Q: How does a helix grip a surface that mixes small residues, exposed aromatic rings and acidic side chains? That is the problem posed by this site on a DUF7574 domain-containing protein from an unclassified Akonivirus, and the binder is a 65-residue minibinder.

Target sequence: MDIKELLSEDLDWVEVIDVDLGGGYDWDEFHAWYSPSQRVFYYASDSGCSCNSFGMFFNTVSDFQVTTDRPTLMKAITEWFDQTYNKRPSELVEALHKINAFDVRKASETPDPRRYKNIVLYENE

Starting binder: PFSPEQIEMIREYLENFIEMLRDHLEDLREAAEEGMSPEELAEEFIDFLEREGAYLIDFLERLGQ

Predicted structure:
């Protein structure tokens, strides 16, 4: 999901994870970003059907959850996963790995981090 | 009470819902051709309506907030 287009704002949010556990006619999504300028993670979850899409009720930055630390983000996605209809455990494991591996220092050093969305940044280079 | 913009959002949702319902009915027709029993077809349809109806109710409740 392109957060800049969703909010119609020039945001510096770098994608951390994007998980969809939906199937058939439904979607069930968890999204997380990192803002290098604010040094925080933003995240959100929502679910629905092909009748609408993620983001319909996310109109401003204040509609997103925020945290400064990865344990809180990992807890949030785990709690979301525990409530999802179509549990696929491998998707949770992969998402937790991506959160743990995300390199906030390198995200802050990327000249245009939004050009590199979908890039997993690792601390161990 | 819904604003004109919210009424349009509801209209679009319901149009998509009708398309989703049509697609599901086609899936059930194909399942029937493949031998799914009338009892299984009815159960599948009821499960679909309960699930998708819950999303519709949730959408309306959140829109009205």
């Amino acid at each position: 999901m392109d957060i800049k287009e969703l909010l119609s704002e020039d945001l510096d949010w770098v994608e951390v994870i994007d998980v969809d556990l939906g199937g058939g006619y439904d979607w069930d999504e968890f999204h997380a970003w990192y803002s290098p300028s604010q040094r925080v993670f933003y995240y959100a979850s929502d679910s629905g059907c092909s009748c609408n899409s993620f983001g319909m009720f996310f109109n401003t930055v204040s509609d997103f959850q925020v945290t400064t630390d990865r344990p809180t983000l990992m807890k949030a996605i785990t709690e979301w996963f525990d409530q999802t209809y179509n549990k696929r455990p491998s998707e949770l494991v992969e998402a937790l790995h991506k959160i743990n591996a995300f390199d906030v220092r390198k995200a802050s050093e990327t000249p245009d981090p939004r050009r590199y969305k979908n890039i997993v940044l690792y601390e161990n280079e | 009470p819904f604003s004109p913009e919210q009424i349009e959002m509801i209209r679009e949702y319901l149009e998509n819902f009708i398309e989703m319902l049509r697609d599901h009915l086609e899936d059930l027709r194909e399942a029937a051709e493949e031998g799914m029993s009338p009892e299984e077809l009815a159960e599948e349809f009821i499960d679909f309506l309960e699930r998708e109806g819950a999303y519709l109710i949730d959408f309306l409740e959140r829109l009205g907030q």

A: Serine, glycine and cysteine offer little bulk to wrap around, while acidic groups are costly to bury without a partner. The site spans the target's Tyr25 and Asp26, the stretch from Asp46 to Asn52, and Met56, Phe57 and Tyr85. Two binder helices face it. All structures and binding effects here are computed, with no experimental measurements behind them.

Q: Each step makes swaps in the incumbent, the best binder so far. Its Asp27 hydrogen-bonds to target Tyr25, and Leu63 grazes target Phe57. What do Asp27Glu and Leu63Tyr do?

A: They are predicted to destabilize the complex greatly. Glu27 keeps the hydrogen bond and adds packing against Tyr25, Tyr63 rests on Phe57, and binder Tyr55 reaches target Cys49. These added contacts don't explain the loss.

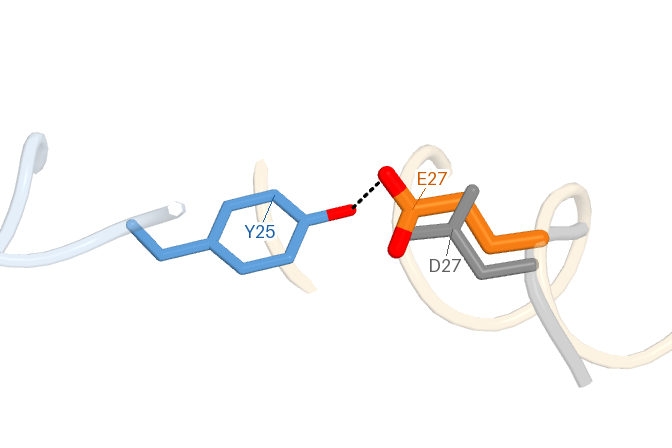
Asp27Glu beside target Tyr25, with the old side chain gray, the new one orange and the target blue. Each close-up shows one of several predicted models, with close polar atoms joined by dashes; the description keeps to bonds found in a majority of the models.

Q: What about Met20Thr and Tyr55Lys? Met20, on the first helix, touches target Tyr25, Cys49 and Cys51; Tyr55, on the second, covers target Asp26, Ser47 and Gly48.

A: The predicted effect is strongly negative, and no reliable binding arrangement emerges. Threonine probably lacks methionine's reach, while lysine offers no flat face to lay against small residues.

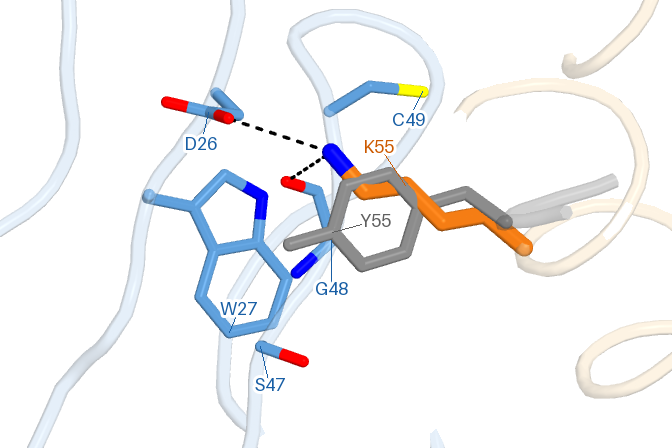
Tyr55Lys near target Asp26, Ser47 and Gly48.

Q: Asn16 touches target Cys51 and hydrogen-bonds to its backbone, Phe48 leans on target Tyr25, and Phe59 meets target Met56 and Phe57. What follows from Asn16Phe, Phe48Gln and Phe59Tyr?

A: A large predicted destabilization, with the binder's placement uncertain. Phenylalanine cannot supply asparagine's side-chain hydrogen bond, and Tyr59 may push a hydroxyl into a greasy patch.

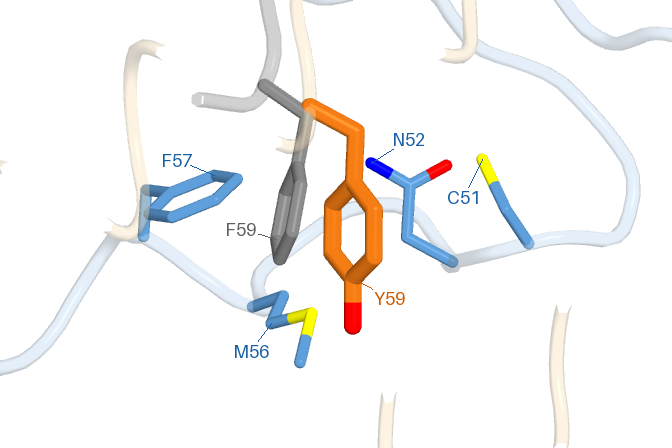
Phe59Tyr near target Met56 and Phe57.

Q: And Tyr13Arg, Tyr55Asn and Arg62Val? Besides Tyr55's contacts, Tyr13 lies against target Cys51 and Asn52, while Arg62 forms a salt bridge with target Asp46 and touches Phe57.

A: The predicted effect is heavily negative, leaving no trustworthy pose. Losing aromatic rings and a charge pair together could account for that, though their shares cannot be separated.

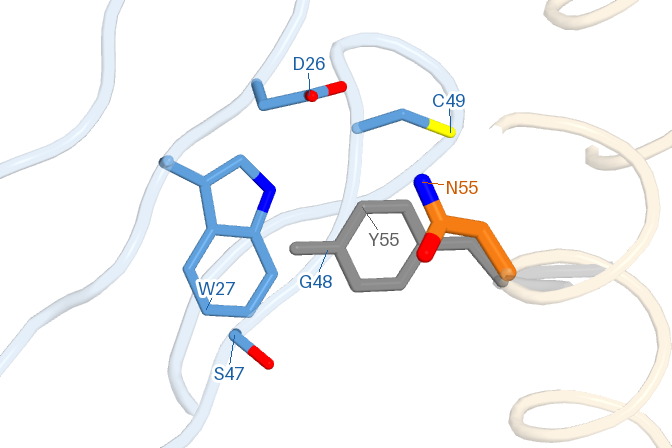
Tyr55Asn, overlaid on the earlier design's pose, near target Asp26, Ser47 and Gly48.

Q: Suppose Tyr55Asn comes with His24Val and Leu63Met. His24 rests on target Tyr25 and makes a backbone hydrogen bond with it; Leu63 only brushes target Phe57.

A: These are predicted to destabilize the complex severely, and the docking is unresolved. Asparagine may cover too little of the target strand, and valine is a poor helix former.

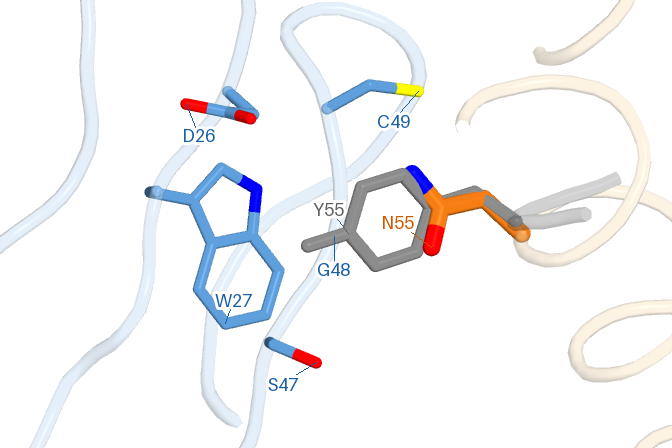
Tyr55Asn beside target Asp26, Ser47 and Gly48.

Q: What of Phe48Ile, Arg51Phe and Leu63Met? Phe48 contacts target Tyr25, Arg51 forms a salt bridge with target Asp26, and Leu63 sits at the fringe of target Phe57.

A: They are predicted to stabilize the complex, and all three enter the incumbent. Ile48 has no consistent target contact, but Phe51 lies against Asp26 and target Tyr85, Met63 settles onto Phe57, and Tyr55 reaches target Cys49. Met20 loses target Cys51, and His24 its hydrogen bond. New nonpolar packing plausibly outweighs the lost salt bridge, though no swap can be credited alone.

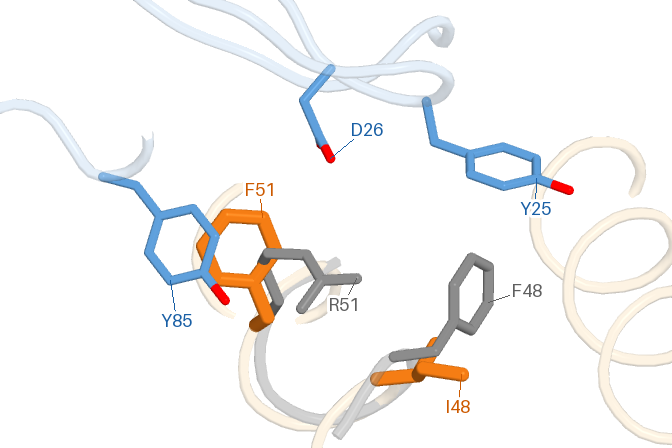
Arg51Phe and Phe48Ile near target Tyr25, Asp26 and Tyr85.

Q: Asp23 touches target Tyr25 and has a backbone hydrogen bond with it, while Phe51 now meets target Asp26 and Tyr85. How do Asp23Asn and Phe51Asn fare?

A: The predicted effect is about neutral, so the incumbent stays. Asn23 keeps only the packing, Asn51 hydrogen-bonds to Asp26, and Met20 regains target Cys51. A polar contact can apparently stand in for the ring here.

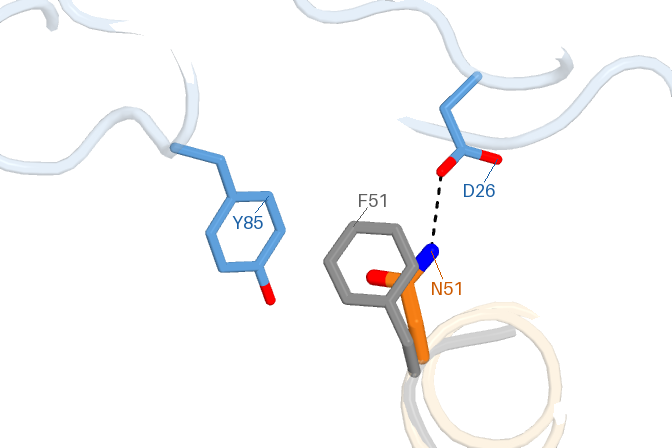
Phe51Asn beside target Asp26 and Tyr85.

Q: What happens with Phe17Tyr and Tyr55Ala? Phe17 sits on target Cys51, and Tyr55 spans target Asp26 and Ser47 through Cys49.

A: The pair is predicted to destabilize the complex sharply. Tyr17 retains Cys51, but Ala55 holds only Cys49. Binder Tyr13 gains Cys49, and Met20 trades target Tyr25 for Cys51. A methyl group probably leaves too much of the strand uncovered.

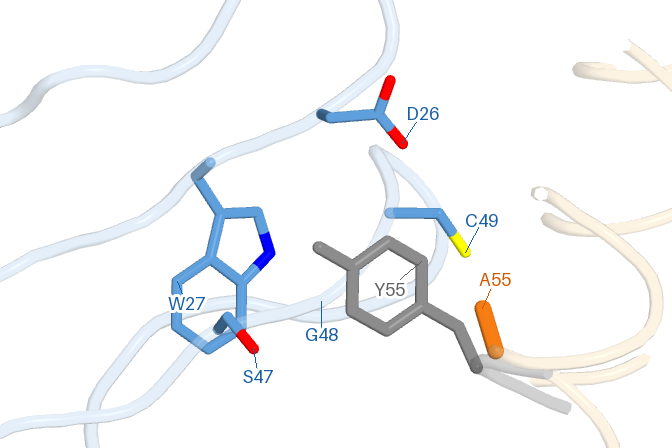
Tyr55Ala near target Ser47, Gly48 and Cys49.

Q: And Phe17Val with Asp23Ser, where the old residues touch target Cys51 and Tyr25 respectively?

A: The predicted effect is very negative, without a dependable pose. Both replacements are smaller and not especially suited to helices, which may loosen the first helix's fit.

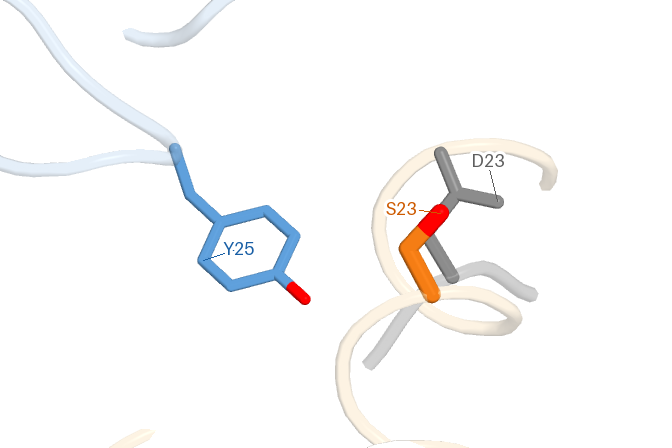
Asp23Ser beside target Tyr25.

Q: Consider Tyr55His and Met63Leu, changing the ring over target Asp26 and the strand, and the methionine on target Phe57.

A: The predicted effect is negative, though more moderately so. His55 keeps target Ser47, Gly48 and Cys49 but loses Asp26. Leu63 still meets Phe57, and Met20 regains target Cys51. The smaller, more polar ring may be a poorer cover, but the leucine could contribute too.

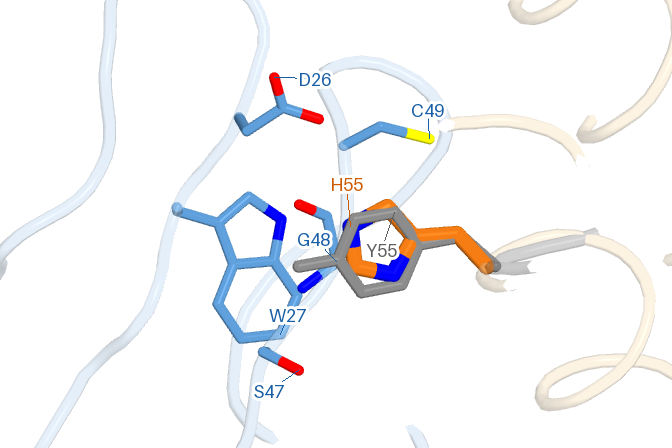
Tyr55His near target Asp26, Ser47, Gly48 and Cys49.

Q: What if Tyr55His accompanies Phe59Leu and Arg62His? Phe59 contacts target Met56 and Phe57, and Arg62 pairs with target Asp46.

A: They are predicted to destabilize the complex greatly, and its geometry becomes uncertain. Leucine offers less surface than phenylalanine, and a short, mostly uncharged histidine is unlikely to preserve the salt bridge.

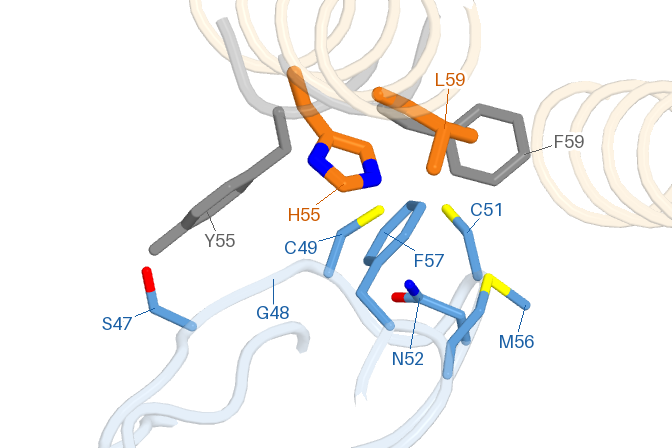
Tyr55His and Phe59Leu, overlaid on the earlier design's pose, near target Gly48, Cys49, Met56 and Phe57.

Q: Binder Ala42 and Gly53 make no lasting target contact. What do Ala42Gly and Gly53Ala do alongside Tyr55His on the strand-covering ring?

A: The predicted effect is strongly negative. Gly42 and Ala53 stay off the target. His55 hydrogen-bonds to target Asp26 and keeps Gly48 and Cys49, but loses Ser47. Met20 gains target Cys51, and Asp27 packs against target Tyr25. The contacts hardly explain so large a drop; changes within the second helix might.

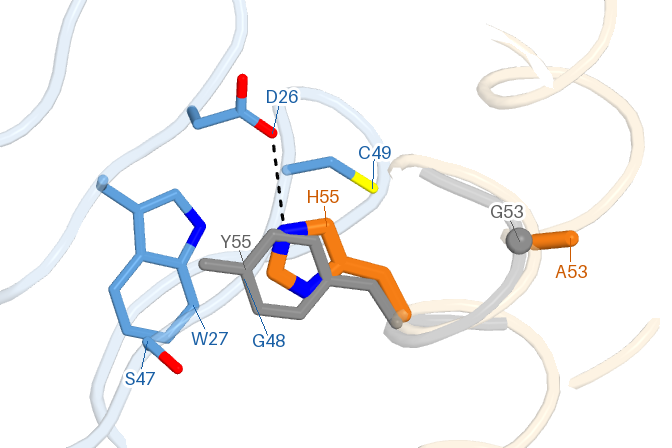
Tyr55His and Gly53Ala near target Asp26, Gly48 and Cys49.

Q: How about Asp23Ala and Arg62Met? Asp23 meets target Tyr25, and Arg62 engages target Asp46 and Phe57.

A: A large destabilization is predicted, with no settled placement. Methionine might mimic arginine's nonpolar stem but cannot pair with Asp46, and alanine offers Tyr25 little surface.

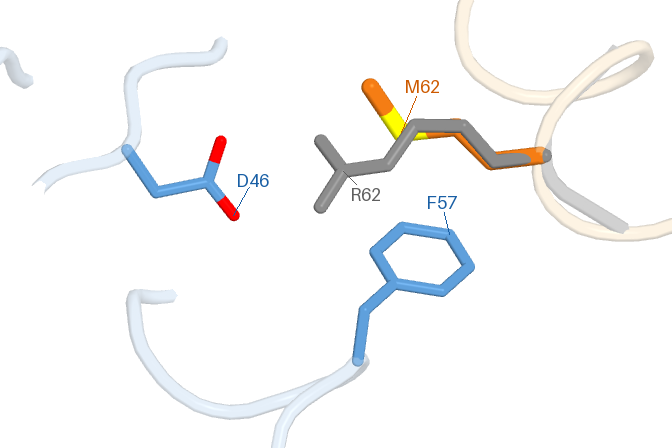
Arg62Met, overlaid on the earlier design's pose, near target Asp46 and Phe57.

Q: Phe17 rests on target Cys51, and binder Glu52 lies near the like-charged target Asp26. What comes of Phe17Asp and Glu52Asp?

A: The predicted effect is heavily negative. Asp17 still touches Cys51, as Met20 now does, and Asp52 withdraws from the target. Phe51 loses target Tyr85, and Tyr55 loses target Ser47. Placing a charge against cysteine probably costs more than any relief from repulsion.

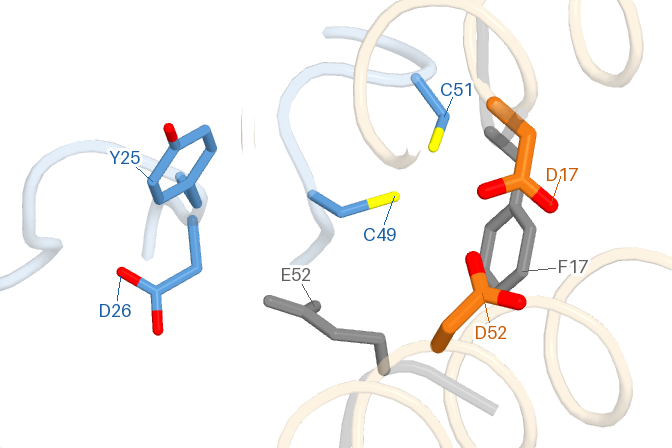
Phe17Asp and Glu52Asp near target Asp26, Cys49 and Cys51.

Q: And Glu52Phe with Tyr55His, both replacing residues beside target Asp26?

A: They are predicted to destabilize the complex severely, and no convincing pose remains. Removing the like charge does not rescue His55, and the bulky phenylalanine may crowd its neighbours.

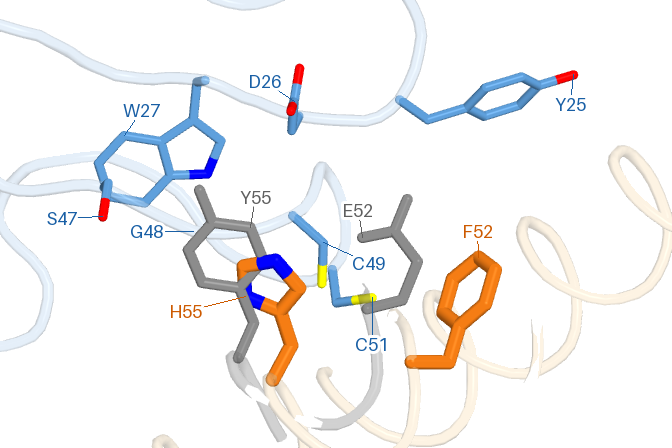
Tyr55His and Glu52Phe near target Tyr25, Asp26 and Gly48.

Q: What about Phe17Leu and His24Tyr, whose old side chains contact target Cys51 and Tyr25 respectively?

A: The predicted effect is very negative. Both new residues keep those partners, but Met20 loses target Cys49, and Phe51 and Glu52 move away from target Asp26. Altered side-chain shapes may shift how the helices sit.

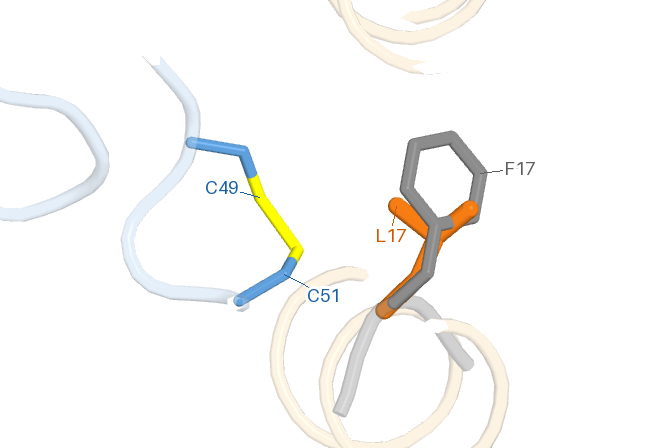
Phe17Leu near target Cys49 and Cys51.

Q: Take Asp23Glu, Phe51Leu and Arg62His. The old residues meet target Tyr25, target Asp26 and Tyr85, and target Asp46 and Phe57, in that order.

A: The trio is predicted to destabilize the complex greatly, leaving its arrangement in doubt. Since position 51 can accept asparagine, losing the Asp46 salt bridge is a likelier cause than losing the ring, though neither is isolated.

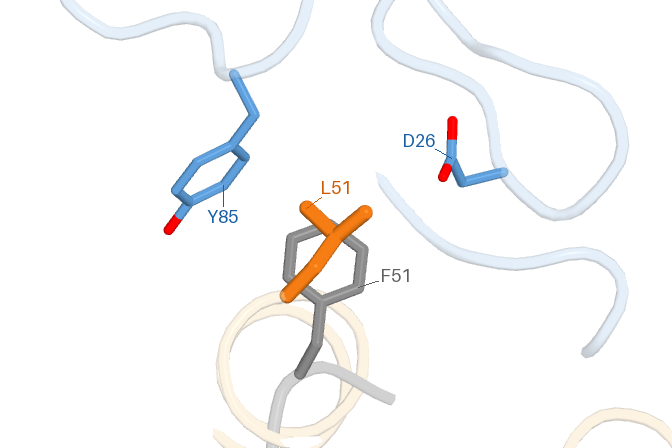
Phe51Leu beside target Asp26 and Tyr85.

Q: What do Met20Val, Phe59Gln and Arg62Met do? Met20 bridges target Tyr25 and Cys49, Phe59 covers target Met56 and Phe57, and Arg62 pairs with target Asp46.

A: The predicted effect is strongly negative, with no reliable docking. Valine is short, glutamine polar and methionine uncharged, so both helices probably lose their footing.

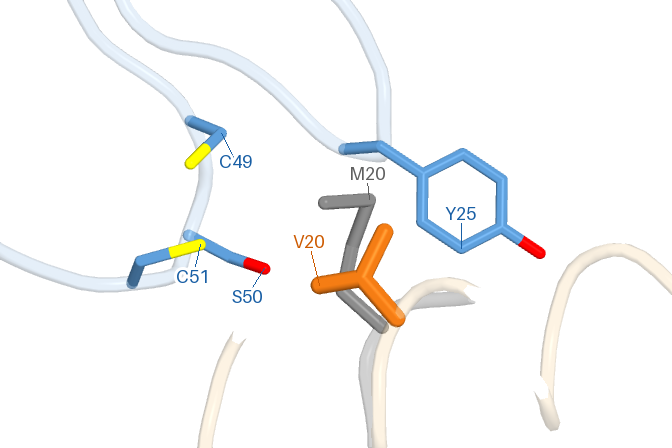
Met20Val, overlaid on the earlier design's pose, near target Tyr25, Cys49 and Cys51.

Q: And Asp23Asn with Tyr55Phe? Asp23 packs and hydrogen-bonds at target Tyr25, while Tyr55 spans target Asp26 and Ser47 through Cys49.

A: They are predicted to stabilize the complex, and both join the incumbent. Phe55 keeps all of tyrosine's partners, Asn23 packs without the hydrogen bond, and Phe51 loses Asp26. The ring seems to matter more than its hydroxyl, which may be costly to bury. Asp23Asn appeared in the neutral step, hinting that Phe55 helps, but it had a different companion there.

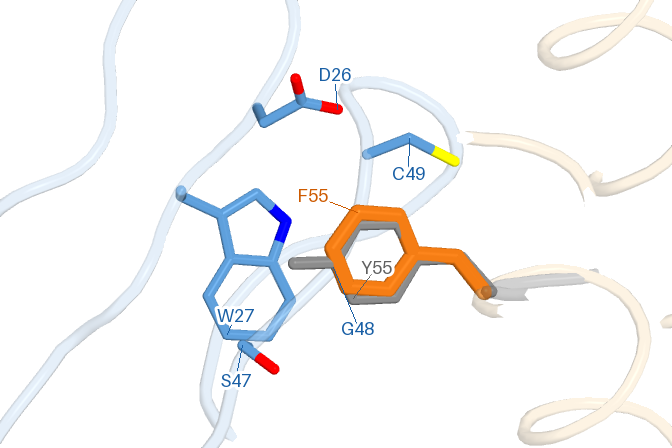
Tyr55Phe near target Asp26, Ser47, Gly48 and Cys49.

Q: Which design comes out best overall?

A: This latest incumbent, carrying Asp23Asn, Phe48Ile, Arg51Phe, Tyr55Phe and Leu63Met. It is predicted to bind better than the start, with a confidently modelled interface.

Final binder: PFSPEQIEMIREYLENFIEMLRNHLEDLREAAEEGMSPEELAEEFIDILEFEGAFLIDFLERMGQ

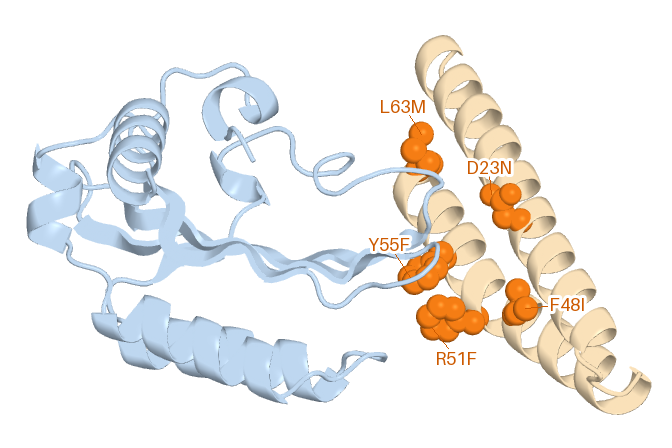
The whole final complex, with the target pale blue, the binder pale orange and the side chains that differ from the start as orange spheres.

Q: So what does this target want from a binder?

A: The predictions favor a large, nonpolar ring at binder position 55, over target Ser47 through Cys49. They favor keeping Phe59 and Met63 on target Phe57, and Arg62 paired with target Asp46. On the first helix, Tyr13, Asn16 and Phe17 surround target Cys51, with Asn16 bonding to its backbone. Met20 reaches target Cys49 and Tyr25, and the polar Asn23, His24 and Asp27 flank that tyrosine. Position 51 is more accommodating, with phenylalanine against target Tyr85 or asparagine bonding to target Asp26, and position 48 needs no target contact.

Every step changes several residues, so these preferences are inferences. The predictions argue against small or charged residues or histidine at 55, replacing Phe17 or Phe59, shortening Met20, and removing the charge at 62.